# Side chains at the interface of a minibinder and an epimerase

The target is dTDP-4-dehydrorhamnose 3,5-epimerase.

Target sequence: MKIDETGIPGVLRIELEVKANPDGWFKENFHREKLASLGMDVVQHNVAYFAEPGIVRGIHAEPWDKYLSPSSGRVFVALADLRANDTFGRVETFELGTSDALFVPRGVGNSFCTLAAHTTYNFLVNEHWSPERITVDLFDPELRITWPYERARLSYTERDAGNPPLAEVRTRLGSWPA

Starting minibinder: GPESADELFDLMANSDNEQLRTLARLYYPKVKEGLASDDPAARAAALFAYESMADFYEEVEEKGEPDIDDPI

Folding the sequences together gives this model.
């Protein structure tokens, strides 16, 4: 297992050991002792399945930490730091397969786009779900995110289509998050 | 204020919707405590949580089940 810092403070990239078998593979997806340095007390495990590539969600920042890992398929990840400090607006992108995980601290905006059919994406979190979030437009030109498919090929929700521009988010950041 | 939060969470706790009842059990004590805090940051965070719960409550009342691709 390898844990690397990224360009966004507190975001960590994890390389997992995956053991191939004739019938499939095995990995310790979240090992609490080996990942103790994350300081993450997992309370909920969410699983999302996407049949097709080009499914996109985000950009969402929540008041909880996230451990993100595909158990099948592949995702493109775009992070946009929405924390109310001098890191606001930092962007970094990643590609995650079954040997990869990403630790995303609370207040960092998360988004993904599926890159393969039959992608299963796992979210471990340290708070139960609530509707508390700050969102930002996936296609805001200030973010300069290069999506893996043309915008017309992407499938996203009506809710995410209505996310505010970064400039509006910047004016609203008062207490969110410390 | 706390009266507005008390009313919202009472409506949520008595809703036919399981997500609303669950949110009321999990978050009403925290929001009430935060709104009463001497710490301005804690009050602002609790107000944001309250407003987020109110918006979600209104969405559930308008559309029934919300879009589930965001939650759990």
């Amino acid at each position: 297992m390898k844990i690397d810092e990224t360009g966004i403070p507190g975001v960590l990239r994890i390389e997992l050991e995956v053991k191939a078998n004739p019938d499939g593979w095995f990995k310790e997806n979240f090992h609490r002792e080996k990942l103790a340095s994350l300081g993450m007390d997992v309370v909920q495990h969410n699983v999302a399945y996407f049949a097709e590539p080009g499914i996109v969600r985000g950009i969402h920042a929540e008041p909880w930490d996230k451990y993100l890992s595909p158990s099948s398929g592949r995702v493109f990840v775009a992070l946009a730091d929405l924390r109310a400090n001098d890191t606001f607006g930092r962007v970094e992108t990643f590609e995650l397969g079954t040997s990869d995980a990403l630790f995303v601290p609370r207040g960092v905006g998360n988004s993904f786009c599926t890159l393969a059919a039959h992608t299963t994406y796992n979210f471990l979190v340290n708070e139960h779900w609530s509707p508390e979030r700050i969102t930002v437009d996936l296609f805001d030109p200030e973010l300069r995110i290069t999506w893996p498919y043309e915008r017309a090929r992407l499938s996203y929700t009506e809710r995410d289509a209505g996310n505010p521009p970064l400039a509006e988010v910047r004016t609203r950041l008062g207490s969110w998050p410390a | 204020g706390p009266e507005s939060a008390d009313e919202l969470f009472d409506l949520m706790a008595n809703s036919d919707n399981e997500q609303l009842r669950t949110l009321a059990r999990l978050y009403y004590p925290k929001v009430k405590e935060g709104l009463a805090s001497d710490d301005p940051a804690a009050r602002a965070a609790a107000l944001f949580a309250y407003e987020s719960m109110a918006d979600f409550y209104e969405e559930v009342e308008e559309k029934g089940e919300p879009d589930i691709d965001d939650p759990i």

All structures and binding effects described here were computed, not measured.

## Around the target's E127–R133 loop

Trial 1 changed the starting binder, the first baseline, from L to F at position 26 and F to L at position 48. The predicted effect was strongly negative. L26, in helix 2, had rested against the target's H128, and F48, in helix 3, against E132, R133 and W176. The variant could not be placed reliably, so crowding at 26 and lost aromatic surface at 48 are only possible explanations.

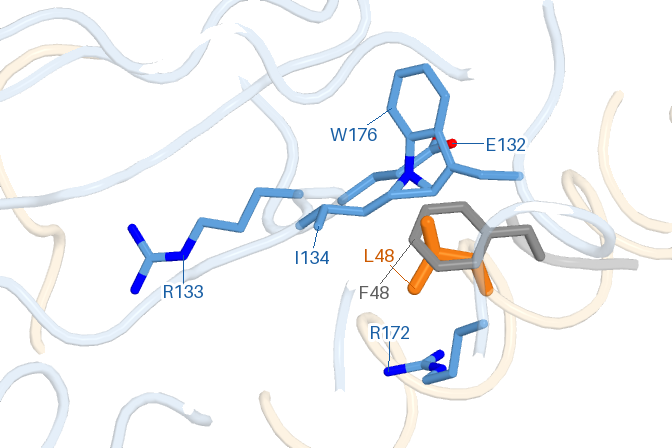
F to L at position 48 near the target's E132, R133 and W176, with the old side chain gray, the new one orange and target residues blue. Each close-up shows one of several predicted models, with close polar atoms joined by dashes; the text follows the consensus of the predictions, so the two can differ.

Trial 2, L to T at position 26 with D to A at position 67, came out far behind in the prediction. Threonine offered less nonpolar surface for the target's H128, while D67, in the binder's tail, had only grazed T157 and R159. Again, no trustworthy complex emerged.

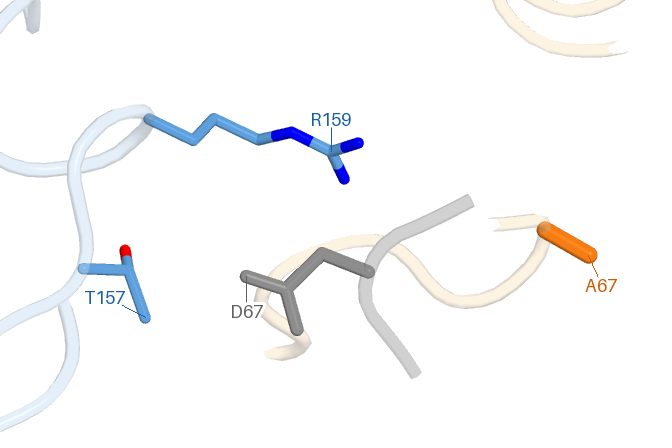
D to A at position 67, overlaid on the earlier pose near the target's T157 and R159.

With L to R at position 23 and L to F at position 26, trial 3 was predicted to bind much worse. The binder's L23 had lain across the target's W129, S130 and P131, a largely nonpolar patch that probably accommodates charge poorly. The pose was uncertain, and the phenylalanine could equally have been responsible.

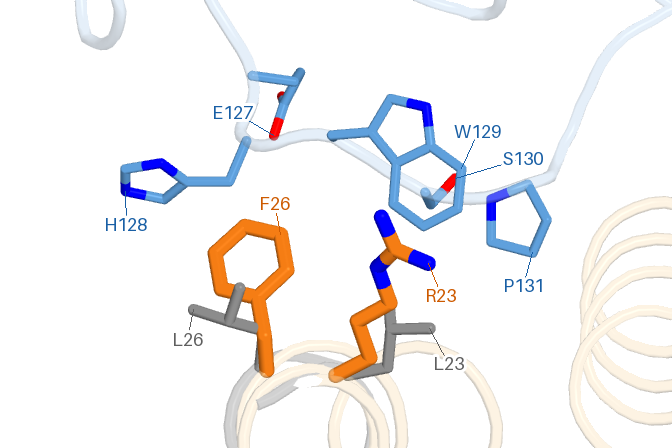
L to R at position 23 and L to F at position 26, overlaid on the earlier pose along the target's E127 to P131.

Trial 4 combined K to M at position 30 with A to P at position 44, and the predicted effect was sharply negative. Methionine could not keep K30's salt bridge to the target's E127. A44 had only brushed S175, but proline can distort a helix. Without a dependable pose, neither explanation could be checked.

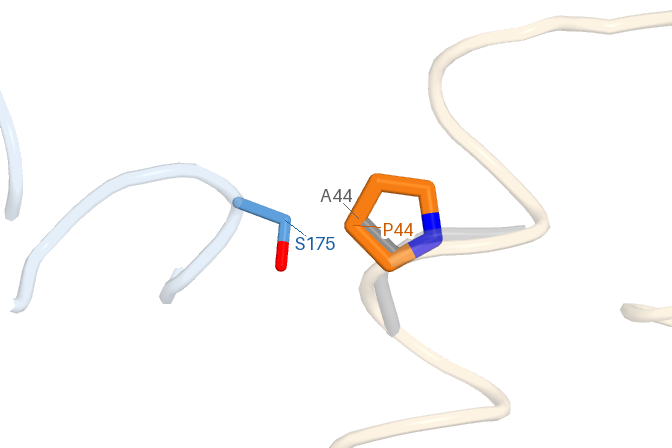
A to P at position 44, overlaid on the earlier pose beside the target's S175.

In trial 5, Y to W at position 27 and D to A at position 70 left the binder far behind in the prediction. Y27 had touched the target's S130 and hydrogen-bonded to the H128 backbone. D70 had touched H60 and paired with R133, though near the like-charged D160. The substitutions removed a hydroxyl and a charge, and the variant's placement was unclear.

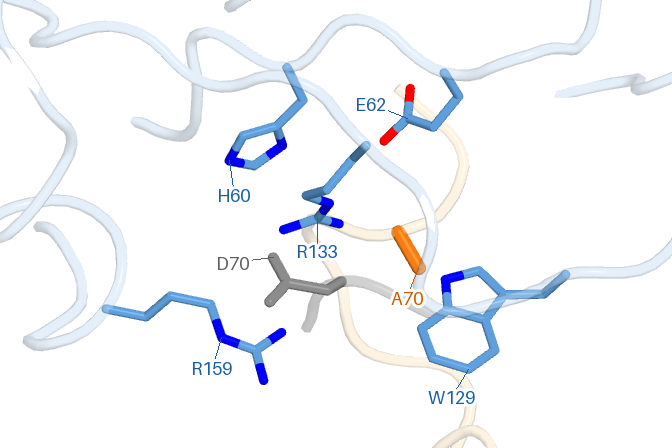
D to A at position 70, with the target's H60, W129, R133 and R159.

Trial 6, L to F at position 23 and F to Y at position 56, was also predicted to bind far worse. Both original residues had covered the target's W129 and P131. Extra bulk or a buried hydroxyl may have spoiled that fit, but the model found no convincing arrangement.

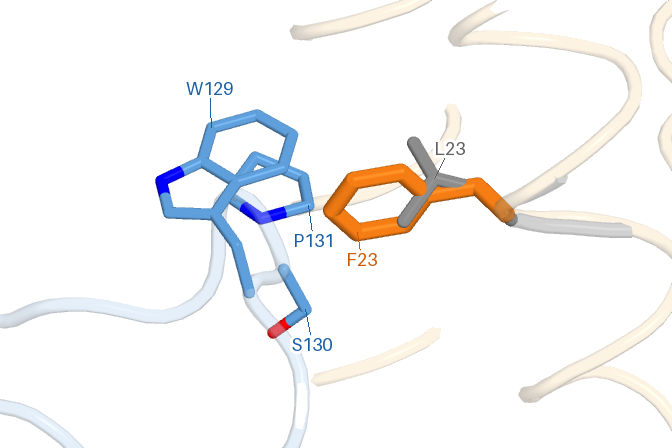
L to F at position 23, overlaid on the earlier pose at the target's W129, S130 and P131.

For trial 7, L to N at position 26 and M to R at position 53, the predicted effect was heavily negative. The binder traded nonpolar residues facing the target's H128 and P131 for an amide and a charge, both costly to bury. Its pose was too uncertain to show which mattered.

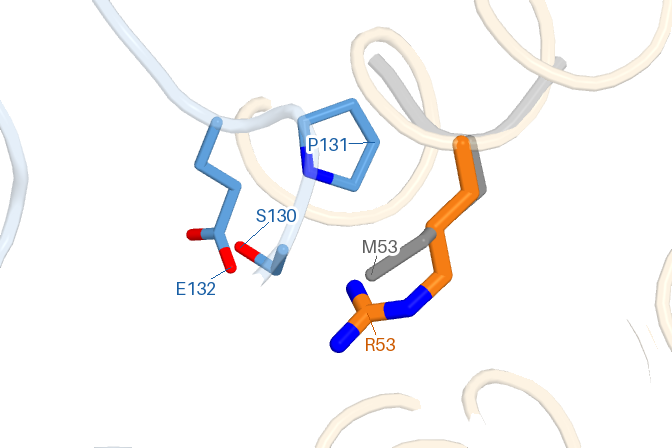
M to R at position 53, overlaid on the earlier pose near the target's P131 and E132.

## Helix 3 and the C-terminal tail

Trial 8 introduced A to S at position 44 and M to L at position 53, and came out behind in the prediction. The binder's L53 met the target's P131 as methionine had, S44 lightly touched S175 and P177, and A45 gained contact with P177. These contacts did not explain the decline.

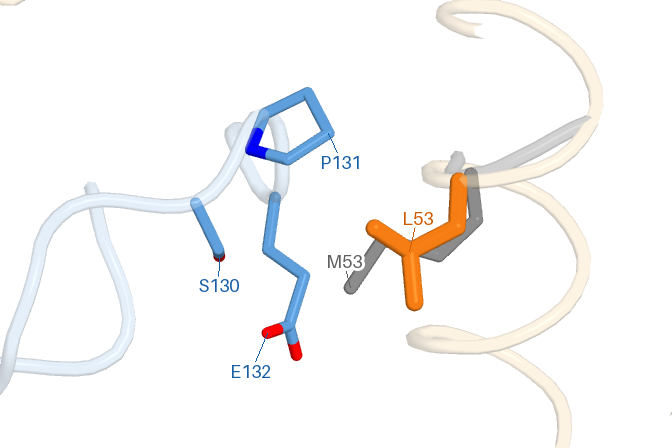
M to L at position 53, beside the target's S130, P131 and E132.

Trial 9, E to D at position 59 with I to N at position 72, was predicted to bind worse. The shorter acid kept its salt bridge to the target's R159. The terminal residue left N46 and W129, touching F112 and hydrogen-bonding with H60, K66 and N110. The binder's D69 took over the R133 salt bridge from D70, and S52 lost P131. The new polar contacts may not have repaid the loss of hydrophobic burial.

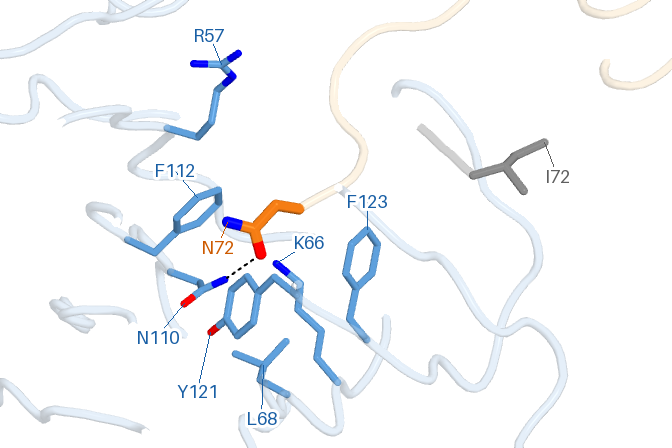
I to N at position 72, with the old binder overlaid on the new pose near the target's K66, N110 and F112.

Trial 10 paired Y to K at position 27 with P to F at position 71. It came out far ahead in the prediction and became the baseline. The binder's K27 kept contact with the target's S130 and exchanged tyrosine's H128 hydrogen bond for a salt bridge to E132. Proline had made no lasting contact, whereas F71 lay against W129. M53 also reached E132 and the I72 backbone bonded to H60, while D70 lost its R133 salt bridge. Charge pairing and aromatic packing could both have helped, but neither substitution was tested alone.

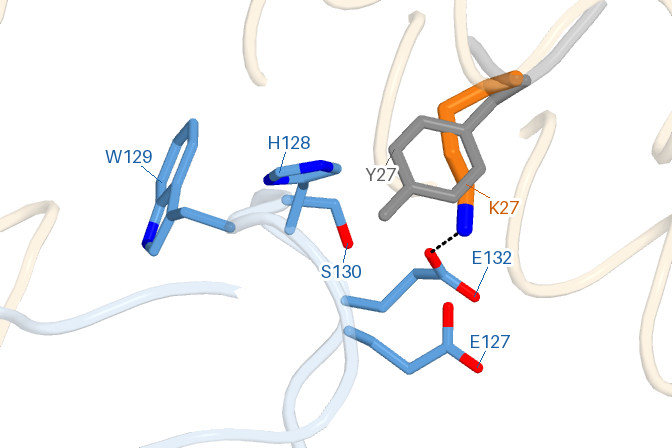
Y to K at position 27, with the target's H128, S130 and E132.

On this new baseline, trial 11 made S to Y at position 52 and I to R at position 72, with a strongly negative predicted effect. The binder's Y52 kept serine's contacts with the target's P131 and E132 and added packing and a hydrogen bond at R133. I72 had nestled among F50, R57 and F112. Arginine retained F50 and the backbone bond to H60 and reached A48, but lost F112 and brought positive charge close to R57. That repulsion may have outweighed the additions.

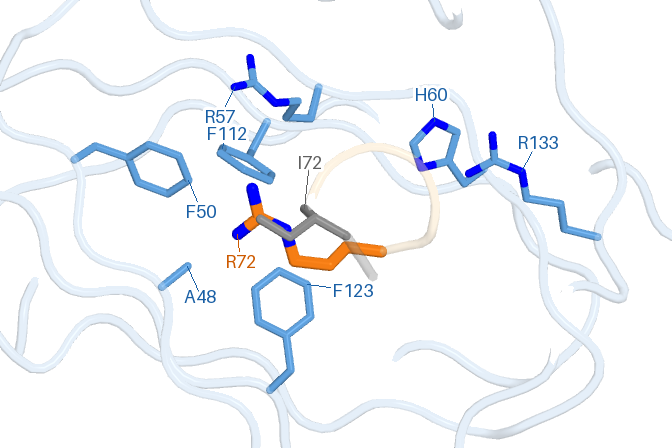
I to R at position 72, among the target's A48, F50, R57 and F112.

The binder in trial 12, with S to F at position 52 and D to Q at position 70, was predicted to bind worse. F52 extended to the target's R133. Q70 kept the backbone bond to W129 and added one to R133, but gave up aspartate's salt bridge to R159, which the binder's D67 took over. K27 switched from E132 to H128, F48 lost R133, M53 lost E132, and K63 approached the like-charged R159. The large ring at 52 may have disturbed its neighbours.

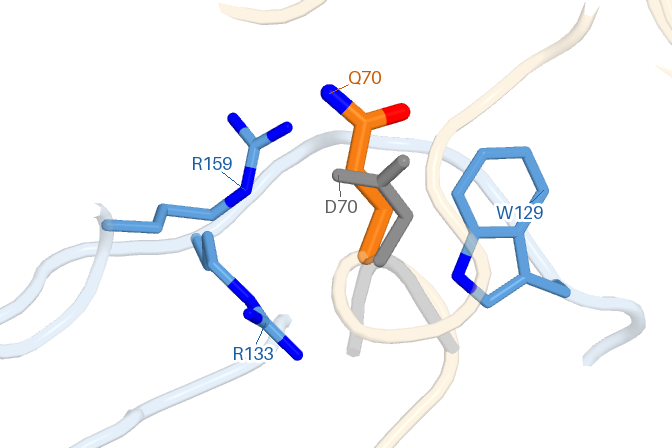
D to Q at position 70, with the target's W129, R133 and R159.

Trial 13 changed M to H at position 53 and D to W at position 70. The predicted effect was positive, and both substitutions joined the baseline. H53 preserved methionine's contacts with the target's P131 and E132. W70 also forfeited the R159 salt bridge, but kept the W129 backbone bond and spread its ring over W129, P131 and R159. The binder's K27 traded E132 for the H128 backbone, and D69 traded a salt bridge with R57 for a backbone bond to R133. Tryptophan's broad surface plausibly helped, though histidine's share could not be separated.

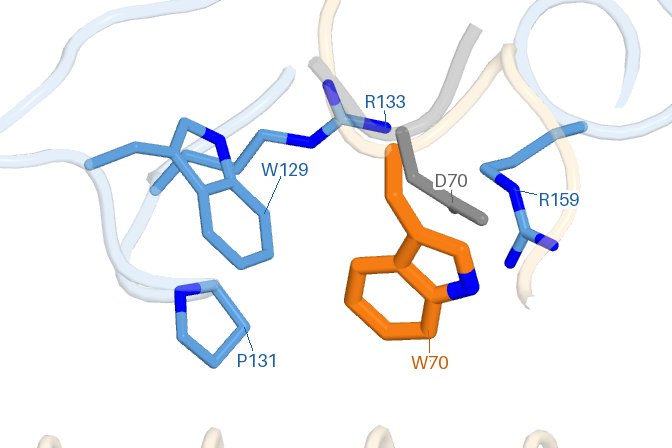
D to W at position 70, with the target's W129, P131 and R159.

## The helical face and tail along W129–I134

Trial 14 applied A to R at position 45 and A to G at position 49 to that baseline, and fell far behind in the prediction. The alanines had touched the target's P177 and E132, respectively. R45 merely skimmed I134, and G49 held no steady contact. The binder shifted, with Q19 leaving W129, L26 leaving H128 and F48 leaving E132. The small methyl groups may have helped seat helix 3, and glycine also tends to weaken helices.

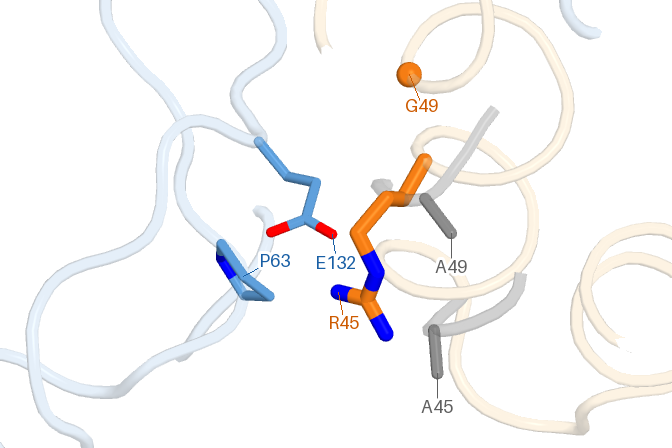
A to R at position 45 and A to G at position 49, with the old binder overlaid on the new pose near the target's P63 and E132.

Trial 15, A to R at position 45 with S to A at position 52, had a negative predicted effect. R45 again lost the target's P177, suggesting that a long, charged side chain fitted poorly there. A52 kept P131 but lost E132, as did the binder's F48. The backbone bond to R133 passed from D69 to W70.

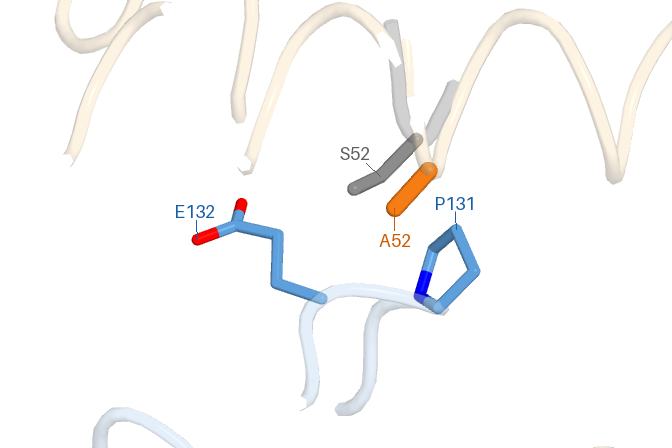
S to A at position 52, beside the target's P131 and E132.

In trial 16, L to Q at position 23 and S to A at position 52 came out behind in the prediction. The binder's Q23 stayed against the target's W129 and S130 and bonded to the W129 backbone, but lost P131. A52 kept both of serine's partners this time, and K27 swung from H128 to E132. The new hydrogen bond may have been a poor trade for leucine's nonpolar coverage.

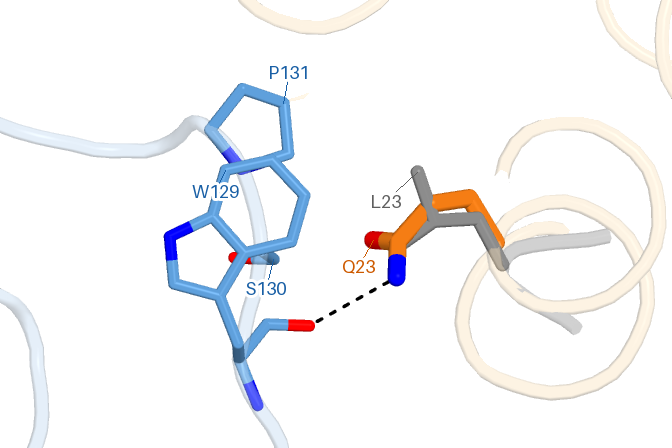
L to Q at position 23, with the target's W129, S130 and P131.

Trial 17 combined L to F at position 23 with D to S at position 69 and was predicted to bind far worse. F23 touched the same target residues as leucine. S69 kept aspartate's contacts with R133, T157 and R159 and added a hydrogen bond to R159, but removed a negative charge beside the arginines. The binder's K27 gained a salt bridge to E127, and F48 and E51 reached R172, while W70 lost its backbone bond to W129. The contacts did not readily explain so large a drop.

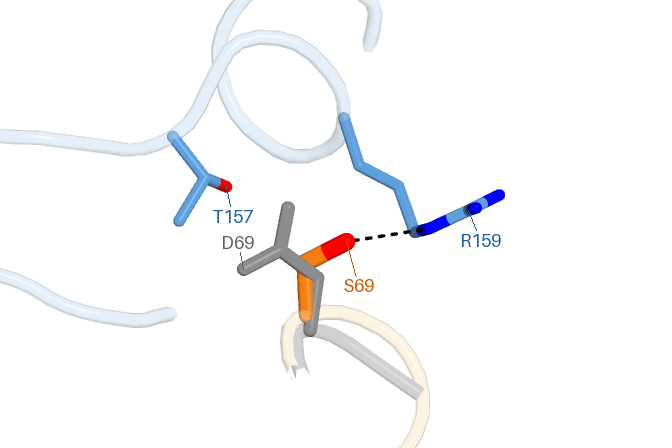
D to S at position 69, near the target's T157 and R159.

## What this target wants from a binder

The best design came from trial 13 and was predicted to bind far better than the start. It carried Y to K at position 27, M to H at position 53, D to W at position 70 and P to F at position 71.

Final sequence: GPESADELFDLMANSDNEQLRTLARLKYPKVKEGLASDDPAARAAALFAYESHADFYEEVEEKGEPDIDWFI

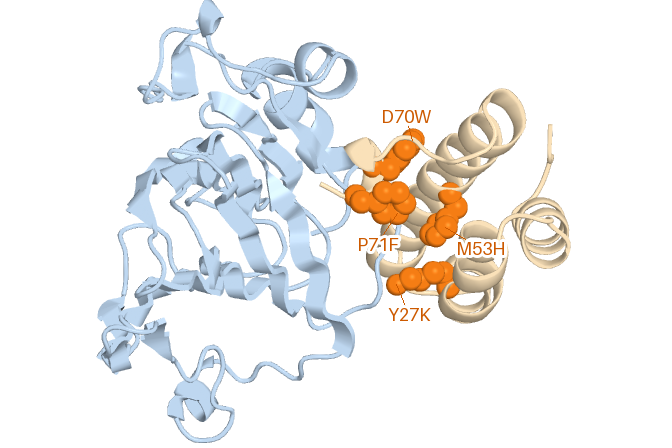
The final complex, with the target pale blue, the binder pale orange and side chains that differ from the start as orange spheres.

The predictions favor nonpolar and aromatic coverage of the target's W129 and P131, supplied by the binder's L23, F56, W70 and F71 and flanked by Q19 and H53. In helix 2, they favor leucine at 26 against H128 and lysine at 27, within reach of the H128 backbone or E132. In helix 3, they favor an aromatic F48 spanning E132 to I134, W176 and P177, with small A45, A49 and S52 alongside and an acidic E59 paired with R159. In the tail, they favor aspartate at 69 near R133 and R159, and a hydrophobic I72 among the target's A48, F50, F112 and F123.

Because substitutions came in pairs, preferences at single positions remain inferences. The predictions disfavor replacing either leucine at 23 or 26, arginine at 45, glycine at 49, large rings or alanine at 52, and polar or positive side chains at 72. Extra hydrogen bonds alone did not ensure better predicted binding, whereas both advances added an aromatic ring against the target's W129.